Nanobody mutations against a Brevundimonas nucleoside diphosphate kinase regulator

A loop glutamate stood out on the target, offering a negative charge beside a strand surface that mixed valines with polar residues. The target was the nucleoside diphosphate kinase regulator of an unclassified Brevundimonas, possibly a single domain of it, and the binder was a nanobody. Nothing was measured at the bench: all structures and binding effects were computed.

Target sequence: MSPRPKIYIGAADHDRLSRLVGDMPGAGVAGLLQQELDRAVVEPEGRPARGAPLYRWLHYVDGRSETPRRIQIVMPQDADIDAGKVSILSHVGAGLIGLAEGRTIAWTDPSGAERRLTLVRIEEPEDG

Starting nanobody: EVQLVESGGGLVQAGGSLRLSCVASGITISGRLLAWYRQPPGNERDWVATILQEIITYADSVKGRFTVSRDNAKNTLYLQMNSLEPEDTATYYCWDNRNQIWGQGTLVTVSS

Here is the predicted structure of the unmutated complex.
Amino acid sequence: MSPRPKIYIGAADHDRLSRLVGDMPGAGVAGLLQQELDRAVVEPEGRPARGAPLYRWLHYVDGRSETPRRIQIVMPQDADIDAGKVSILSHVGAGLIGLAEGRTIAWTDPSGAERRLTLVRIEEPEDG
Amino acid sequence: EVQLVESGGGLVQAGGSLRLSCVASGITISGRLLAWYRQPPGNERDWVATILQEIITYADSVKGRFTVSRDNAKNTLYLQMNSLEPEDTATYYCWDNRNQIWGQGTLVTVSS
Repeated sequence: MSPRPKIYIGAADHDRLSRLVGDMPGAGVAGLLQQELDRAVVEPEGRPARGAPLYRWLHYVDGRSETPRRIQIVMPQDADIDAGKVSILSHVGAGLIGLAEGRTIAWTDPSGAERRLTLVRIEEPEDG
Repeated sequence: EVQLVESGGGLVQAGGSLRLSCVASGITISGRLLAWYRQPPGNERDWVATILQEIITYADSVKGRFTVSRDNAKNTLYLQMNSLEPEDTATYYCWDNRNQIWGQGTLVTVSS
């Protein structure tokens, strides 16, 4: 059984993501995101992020890969693949949200294949 | 068979240094995503550091004190621990992302 580590999501992000998926069917990527939001540890605003937040540059690997990717998780209207901005409504976005550095999240997709993401680094916030 | 074997743990006074080794067999460590974790007595495993190619990331609690390196000729991952503090007391584990394999751990005890 693949591990599901604790995830940590700030209250503002949790609130807007819950609204985003509130009317969506409980399958596919939306279902994954709903499950993650339901189990997330919701943290008060103003604390340093323990898990990957929206709009922060992240480094991760997919599956058994050792090739790191650098992305931001963004709301769907801000998605821009060429700029590294990945929608929260993607397997990468939904899988990484709230995940802490060094942790792996895994799930079985509808085809029965195991999907895995490992978060390598959450970059420091930009000052401007 | 893929195995990771940690060694180098022991008793050390606060302010001291220790170097842990993780010897791999059945895999080649070069370029691989590997990590160090530690488990303080009675607590969950905490992430310590990750190495992937040129990317090395440390937990805030160990930055500036701990250094990860690898020796490809010996197929060994190292954790150099300097300025040790009592809160560093834990069993230290290495971890291989590709196979999701843990070592058996090596105990580090830091006395004041």

Numbering ran sequentially along each chain, not by an antibody scheme. In the starting model, that glutamate, target E66, formed a salt bridge with nanobody R98, while nanobody N97 hydrogen-bonded to target R116. Nanobody L33 rested on target V61, and nanobody L52 and I55 on target V120. Each candidate was made from the working design, the best one so far, and compared with it. All mutations were in the nanobody.

Candidate 1. The predicted outcome of R32E + I55M was a loss of binding. R32, in CDR1, had only grazed target E66, and I55, in CDR2, had rested on target V120. No reliable pose emerged. A negative charge near E66 or a more flexible side chain over V120 could have been responsible, but the two were not separated.

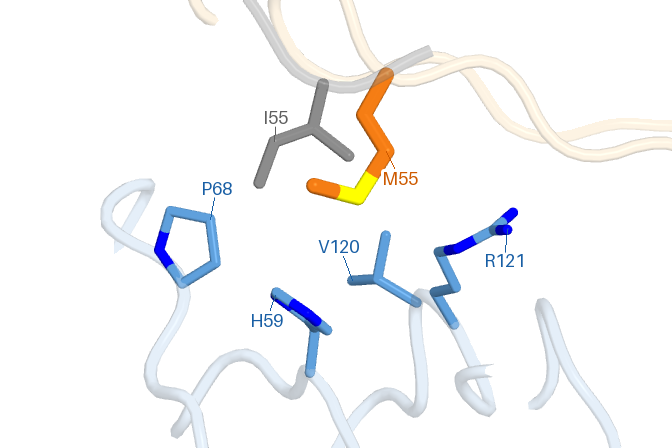
I55M near target H59, P68, V120 and R121, with the old side chain gray, the new one orange and target residues blue. In every panel, a dashed line is a polar contact in that particular model; a bond that most other predictions lack is treated as absent in the text.

Candidate 2. Following R32K, the target was predicted to be bound less well than by the working design. Lysine kept the positive charge near target E66, yet the complex could not be modelled with confidence. Charge alone seemed insufficient here, though the faint original contact did not explain why.

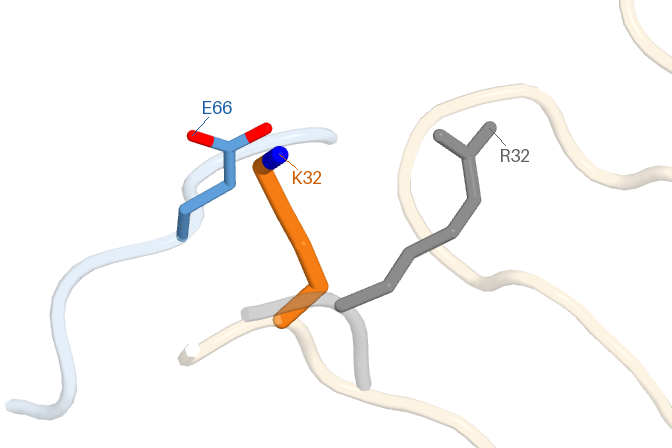
R32K beside target E66.

Candidate 3. For R98W, binding was expected to be weaker than the working design's. R98, in CDR3, had made the salt bridge to target E66 and a backbone hydrogen bond to target R64. Tryptophan, bulky and neutral, could not supply that charge pairing, which may be why its placement was uncertain.

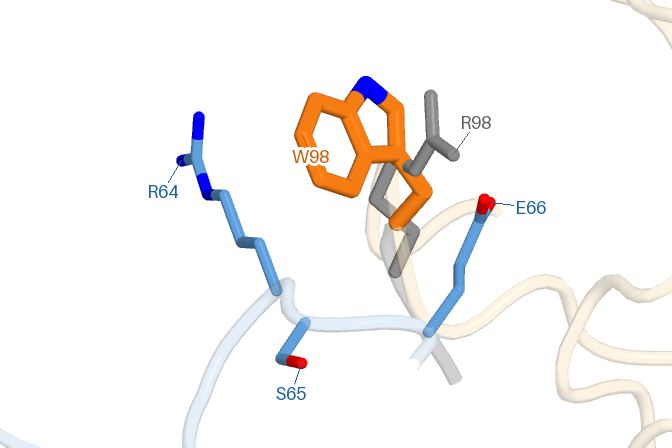
R98W with target R64, S65 and E66.

Candidate 4. With N97F, association was computed to be favored over the working design. This CDR3 asparagine had hydrogen-bonded to target R116. Phenylalanine instead lay against target V61, R64 and E66, and neighboring nanobody R98 lost its backbone bond to target R64. Covering the valine and the nonpolar stems of the charged residues apparently outweighed the lost bonds. N97F was carried forward.

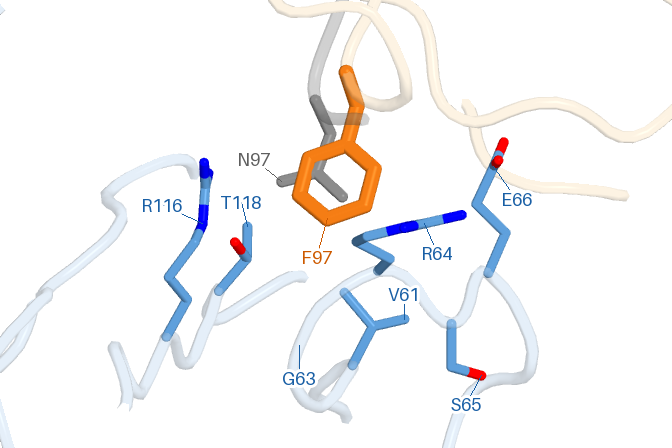
N97F among target V61, R64, E66 and R116.

Candidate 5. For R98Y, the predicted binding call was much weakened. R98 had still been paired with target E66 in the working design, and tyrosine gave no dependable pose. Its hydroxyl could donate a hydrogen bond, but a neutral ring was evidently a poor substitute for arginine.

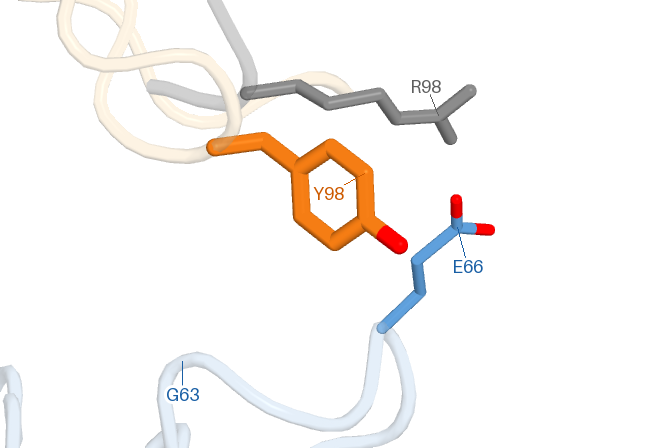
R98Y near target G63 and E66.

Candidate 6. R32N + Y58F appeared, in the prediction, to impair binding severely. R32 had brushed target E66, and Y58, in CDR2, had brushed target E101. The pair removed a positive charge and a hydroxyl near these glutamates, and no convincing complex resulted. Such marginal contacts did not account for so large an effect.

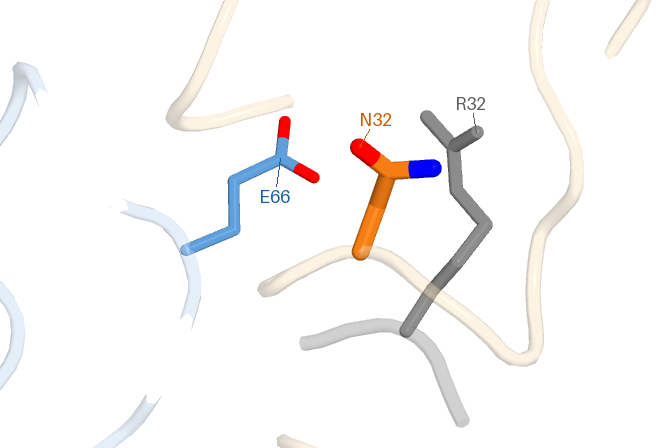
R32N beside target E66.

Candidate 7. The computed outcome of Q100L was a large loss of binding. Q100, in CDR3, had by then only skimmed target R116, and the leucine variant could not be placed reliably. A polar amide may have suited this edge of the interface better than a hydrocarbon, although the contacts offered little explanation.

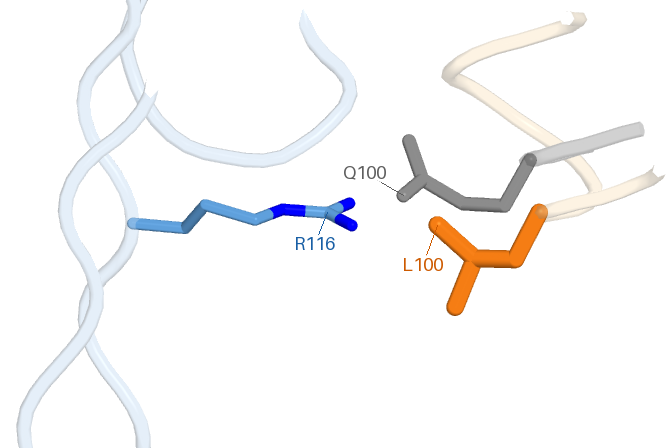
Q100L beside target R116.

Candidate 8. Following I55E + R98N, the target was predicted to be bound far less well. I55 had lain against target P68, V120 and R121, and R98 had held target E66. No trustworthy pose was found. Putting a carboxylate on a largely nonpolar patch and removing the salt bridge were both plausible causes.

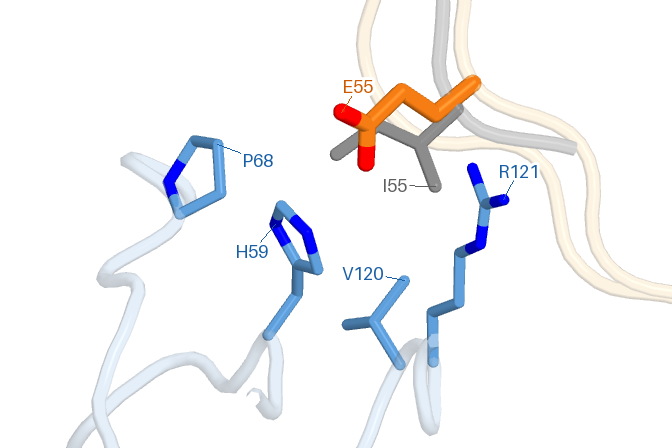
I55E near target P68, V120 and R121, with the variant laid onto the earlier design's pose.

Candidate 9. For R32H + F97N, binding was expected to be weaker than the working design's. Histidine grazed target E66 much as arginine had. The restored asparagine hydrogen-bonded to the backbone of target G63 but gave up the ring's contacts with target V61, R64 and E66. This agreed with candidate 4, though histidine may also have contributed.

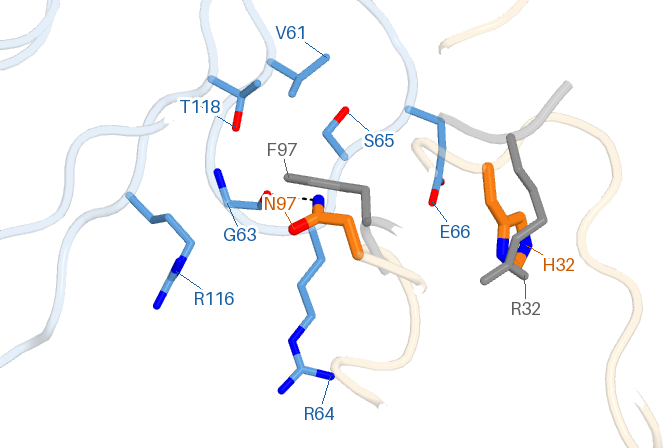
R32H + F97N with target V61, G63, R64 and E66.

Candidate 10. With R98K, association was computed to be strongly disfavored. Lysine could in principle have kept the salt bridge to target E66, but the pose became uncertain. Since neither aromatic rings nor another cation had served, the position probably depended on arginine's reach and its flat guanidinium group, which can donate hydrogen bonds in several directions.

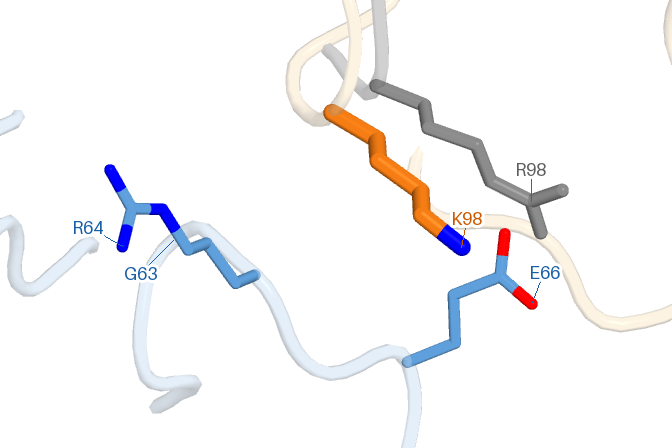
R98K near target G63, R64 and E66.

Candidate 11. For L33R, the predicted binding call was much weakened. L33, in CDR1, had lain against target E66 and hydrogen-bonded to it through the backbone. Arginine yielded no credible complex despite the nearby negative charge. A long, charged side chain probably fitted poorly where leucine had sat.

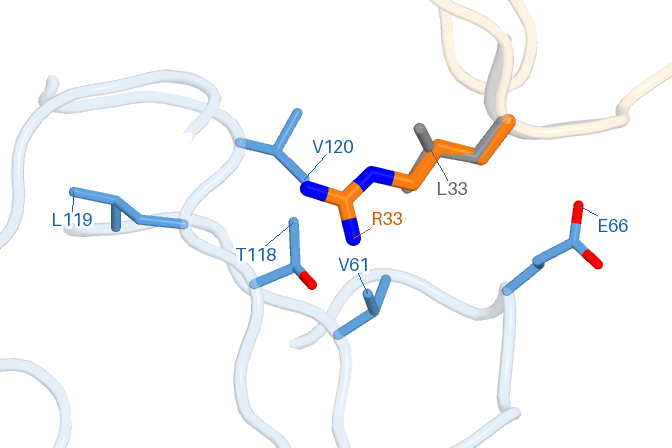
L33R near target V61, E66, T118 and V120, with the variant laid onto the earlier design's pose.

Candidate 12. T57S appeared, in the prediction, to improve binding greatly. This CDR2 threonine had touched target E101 and hydrogen-bonded to the backbone of target V120. Serine kept both interactions and also met target R121. Dropping a methyl group while keeping the hydroxyl may have allowed a closer fit, though the contacts changed little for so large a gain. T57S joined the working design.

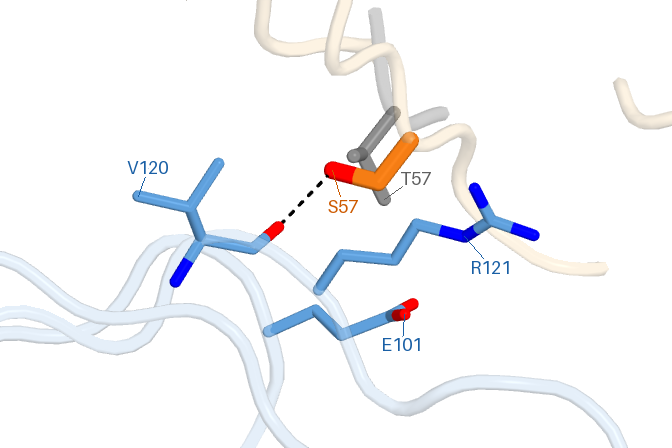
T57S with target E101, V120 and R121.

Candidate 13. The predicted outcome of L52F + Q100N was a gain in binding. In CDR2, L52 had touched target E66, P68 and V120; phenylalanine kept P68 and V120 and traded E66 for V61, plausibly a better partner for a nonpolar ring. Q100 had been grazing target R64, whereas the shorter asparagine settled against target R116.

The pose also shifted. Nanobody L33 moved from target E66 to T118, framework W47 left target E101 and gained R103, framework E44 reached target P3, and nanobody Q53 left target P68. Neither mutation could be credited alone, and both were carried forward.

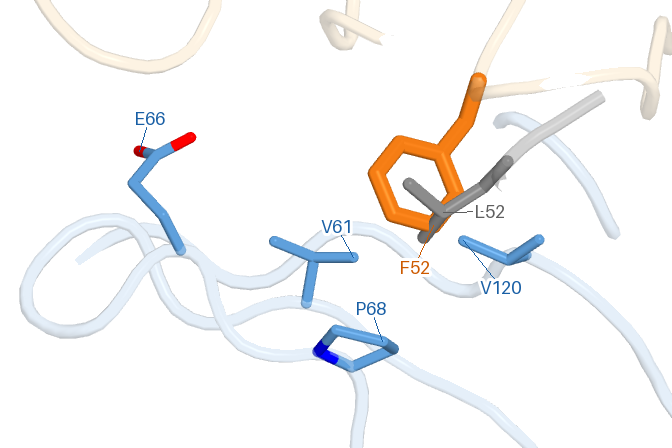
L52F with target V61, E66, P68 and V120.

Candidate 14. Following T50S, the target was predicted to be bound less well. Both side chains at this CDR2 position touched target G102 and hydrogen-bonded to its backbone, so the contacts did not explain the loss. Threonine's methyl may have filled space or steadied the hydroxyl. The exchange that had helped at position 57 did not transfer here.

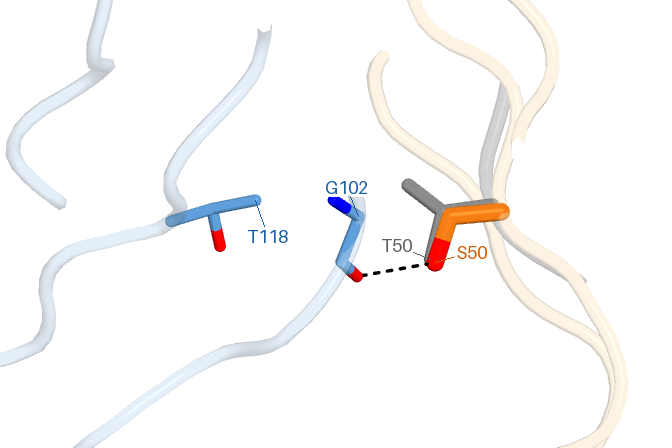
T50S near target G102 and T118.

Candidate 15. For L33P + F52Y, binding was expected to be far weaker than the working design's. L33 had covered target V61 and T118, and F52 had covered target V61, P68 and V120. The variant had no reliable pose. Proline could have distorted the backbone, or tyrosine could have pushed a hydroxyl into a nonpolar patch.

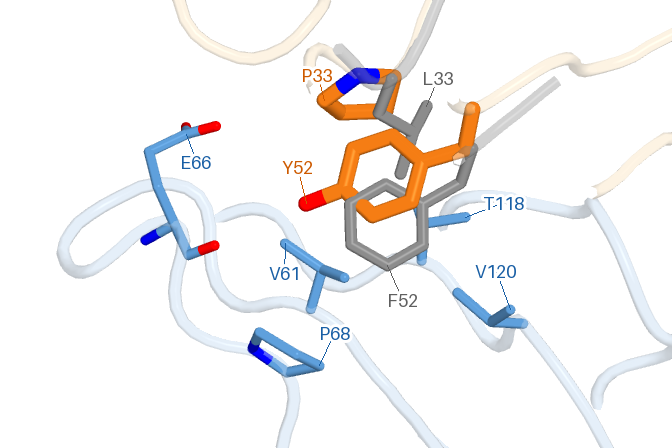
L33P + F52Y near target V61, P68, T118 and V120, with the variant laid onto the earlier design's pose.

Candidate 16. With F97L, association was computed to be on par with the working design. F97 had come to span target V61, D62, G63, T104, R116, L117 and T118, with a backbone hydrogen bond to R116. Leucine kept that bond and the contacts with V61, G63 and R116. This suggested that nonpolar character mattered more than the ring itself. The working design retained phenylalanine.

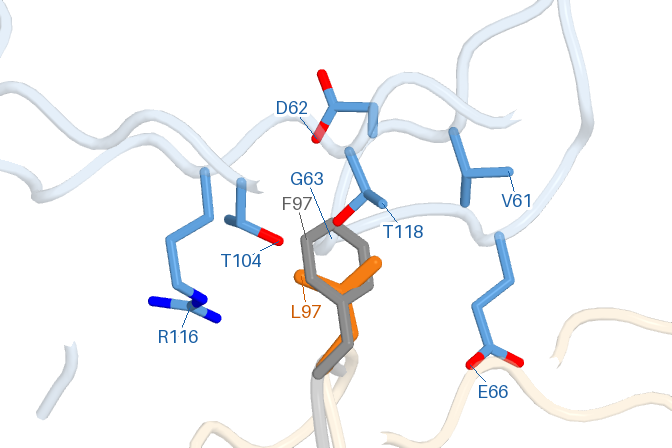
F97L among target V61, G63, T104, R116 and T118.

Candidate 17. For F97Y, the predicted binding call was weakened. Tyrosine kept the backbone bond to target R116, added hydrogen bonds to the backbone of target G63 and R116, and touched target E66. It lost target D62, L117 and T118. As with asparagine, polar bonding seemed a poor exchange for a purely nonpolar side chain here.

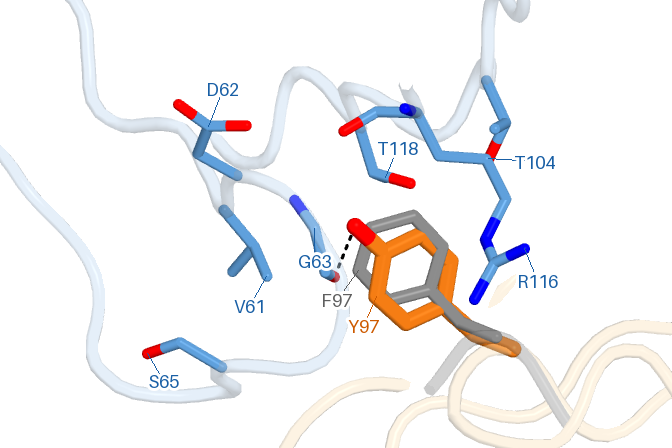
F97Y among target V61, D62, G63, R116 and T118.

Candidate 18. L33R, now tried in the shifted pose, appeared in the prediction to impair binding severely. Leucine had been resting on target V61 and T118, and arginine again left the complex poorly defined. These uncharged neighbors offered nothing to offset a buried charge, a likely reason for the loss.

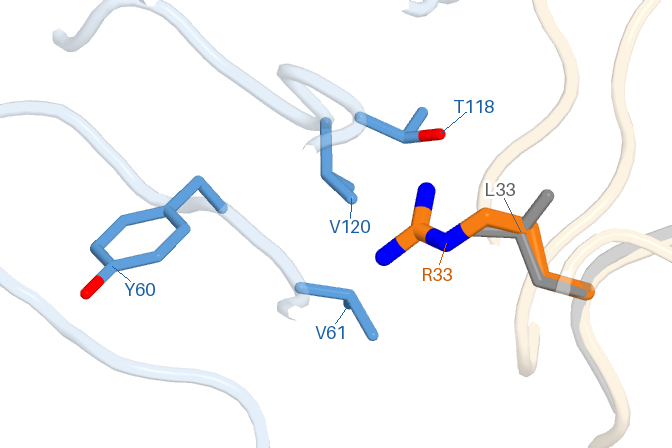
L33R near target Y60, V61, T118 and V120, with the variant laid onto the earlier design's pose.

Candidate 19. The computed outcome of T50Q + R98H was a large loss of binding. T50 had hydrogen-bonded to target G102, while R98 had lain against target E66 and made a backbone bond to target R116. No dependable pose emerged. Glutamine may have been too long for the spot, and histidine lacked arginine's reach and steady charge; their effects could not be separated.

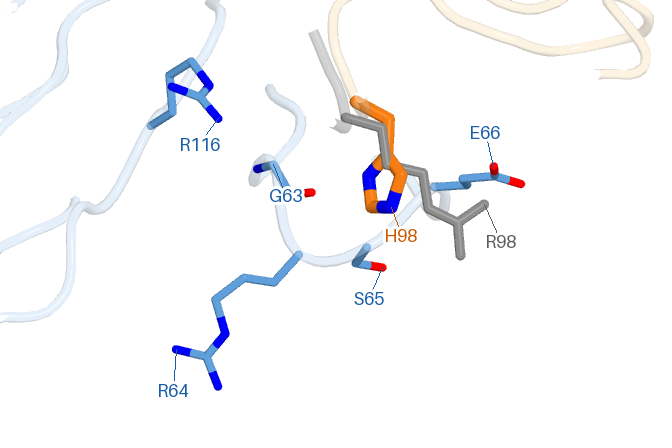
R98H near target G63, R64, E66 and R116.

The best design overall was candidate 13, carrying L52F + T57S + N97F + Q100N. It was predicted to bind far better than the starting nanobody, and its interface was modelled with confidence.

Final nanobody: EVQLVESGGGLVQAGGSLRLSCVASGITISGRLLAWYRQPPGNERDWVATIFQEIISYADSVKGRFTVSRDNAKNTLYLQMNSLEPEDTATYYCWDFRNNIWGQGTLVTVSS

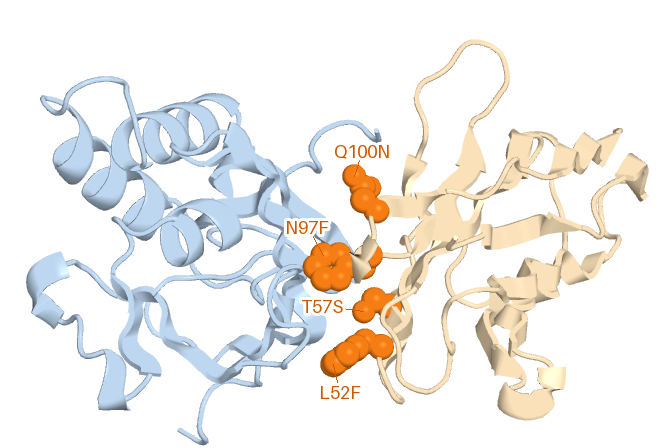
The whole final complex, with the target pale blue, the nanobody pale orange and the side chains that differ from the start as orange spheres.

The predictions favored nonpolar cover over target V61 and the neighboring P68, T118 and V120, supplied by nanobody L33, F52, I55 and F97. Position 97 made the broadest contact and accepted phenylalanine or leucine, while asparagine and tyrosine fared worse. Near target E101 and G102, small hydroxyl side chains were favored, with threonine at nanobody position 50 and serine at 57. Nanobody Y37, E44, W47 and W95 completed the interface against target S2, P3, R103 and T104, but were never varied.

The predictions also favored keeping arginine at nanobody position 98, against target E66, even though the final model showed contact there without the salt bridge. Arginine was preferred at position 32 as well, for reasons the contacts left unclear. Beside target R116, position 100 did best with an amide, though asparagine was tested only together with L52F. The changes to avoid were arginine at 33, leucine at 100, polar groups at 97, and replacement of either R32 or R98, even by lysine.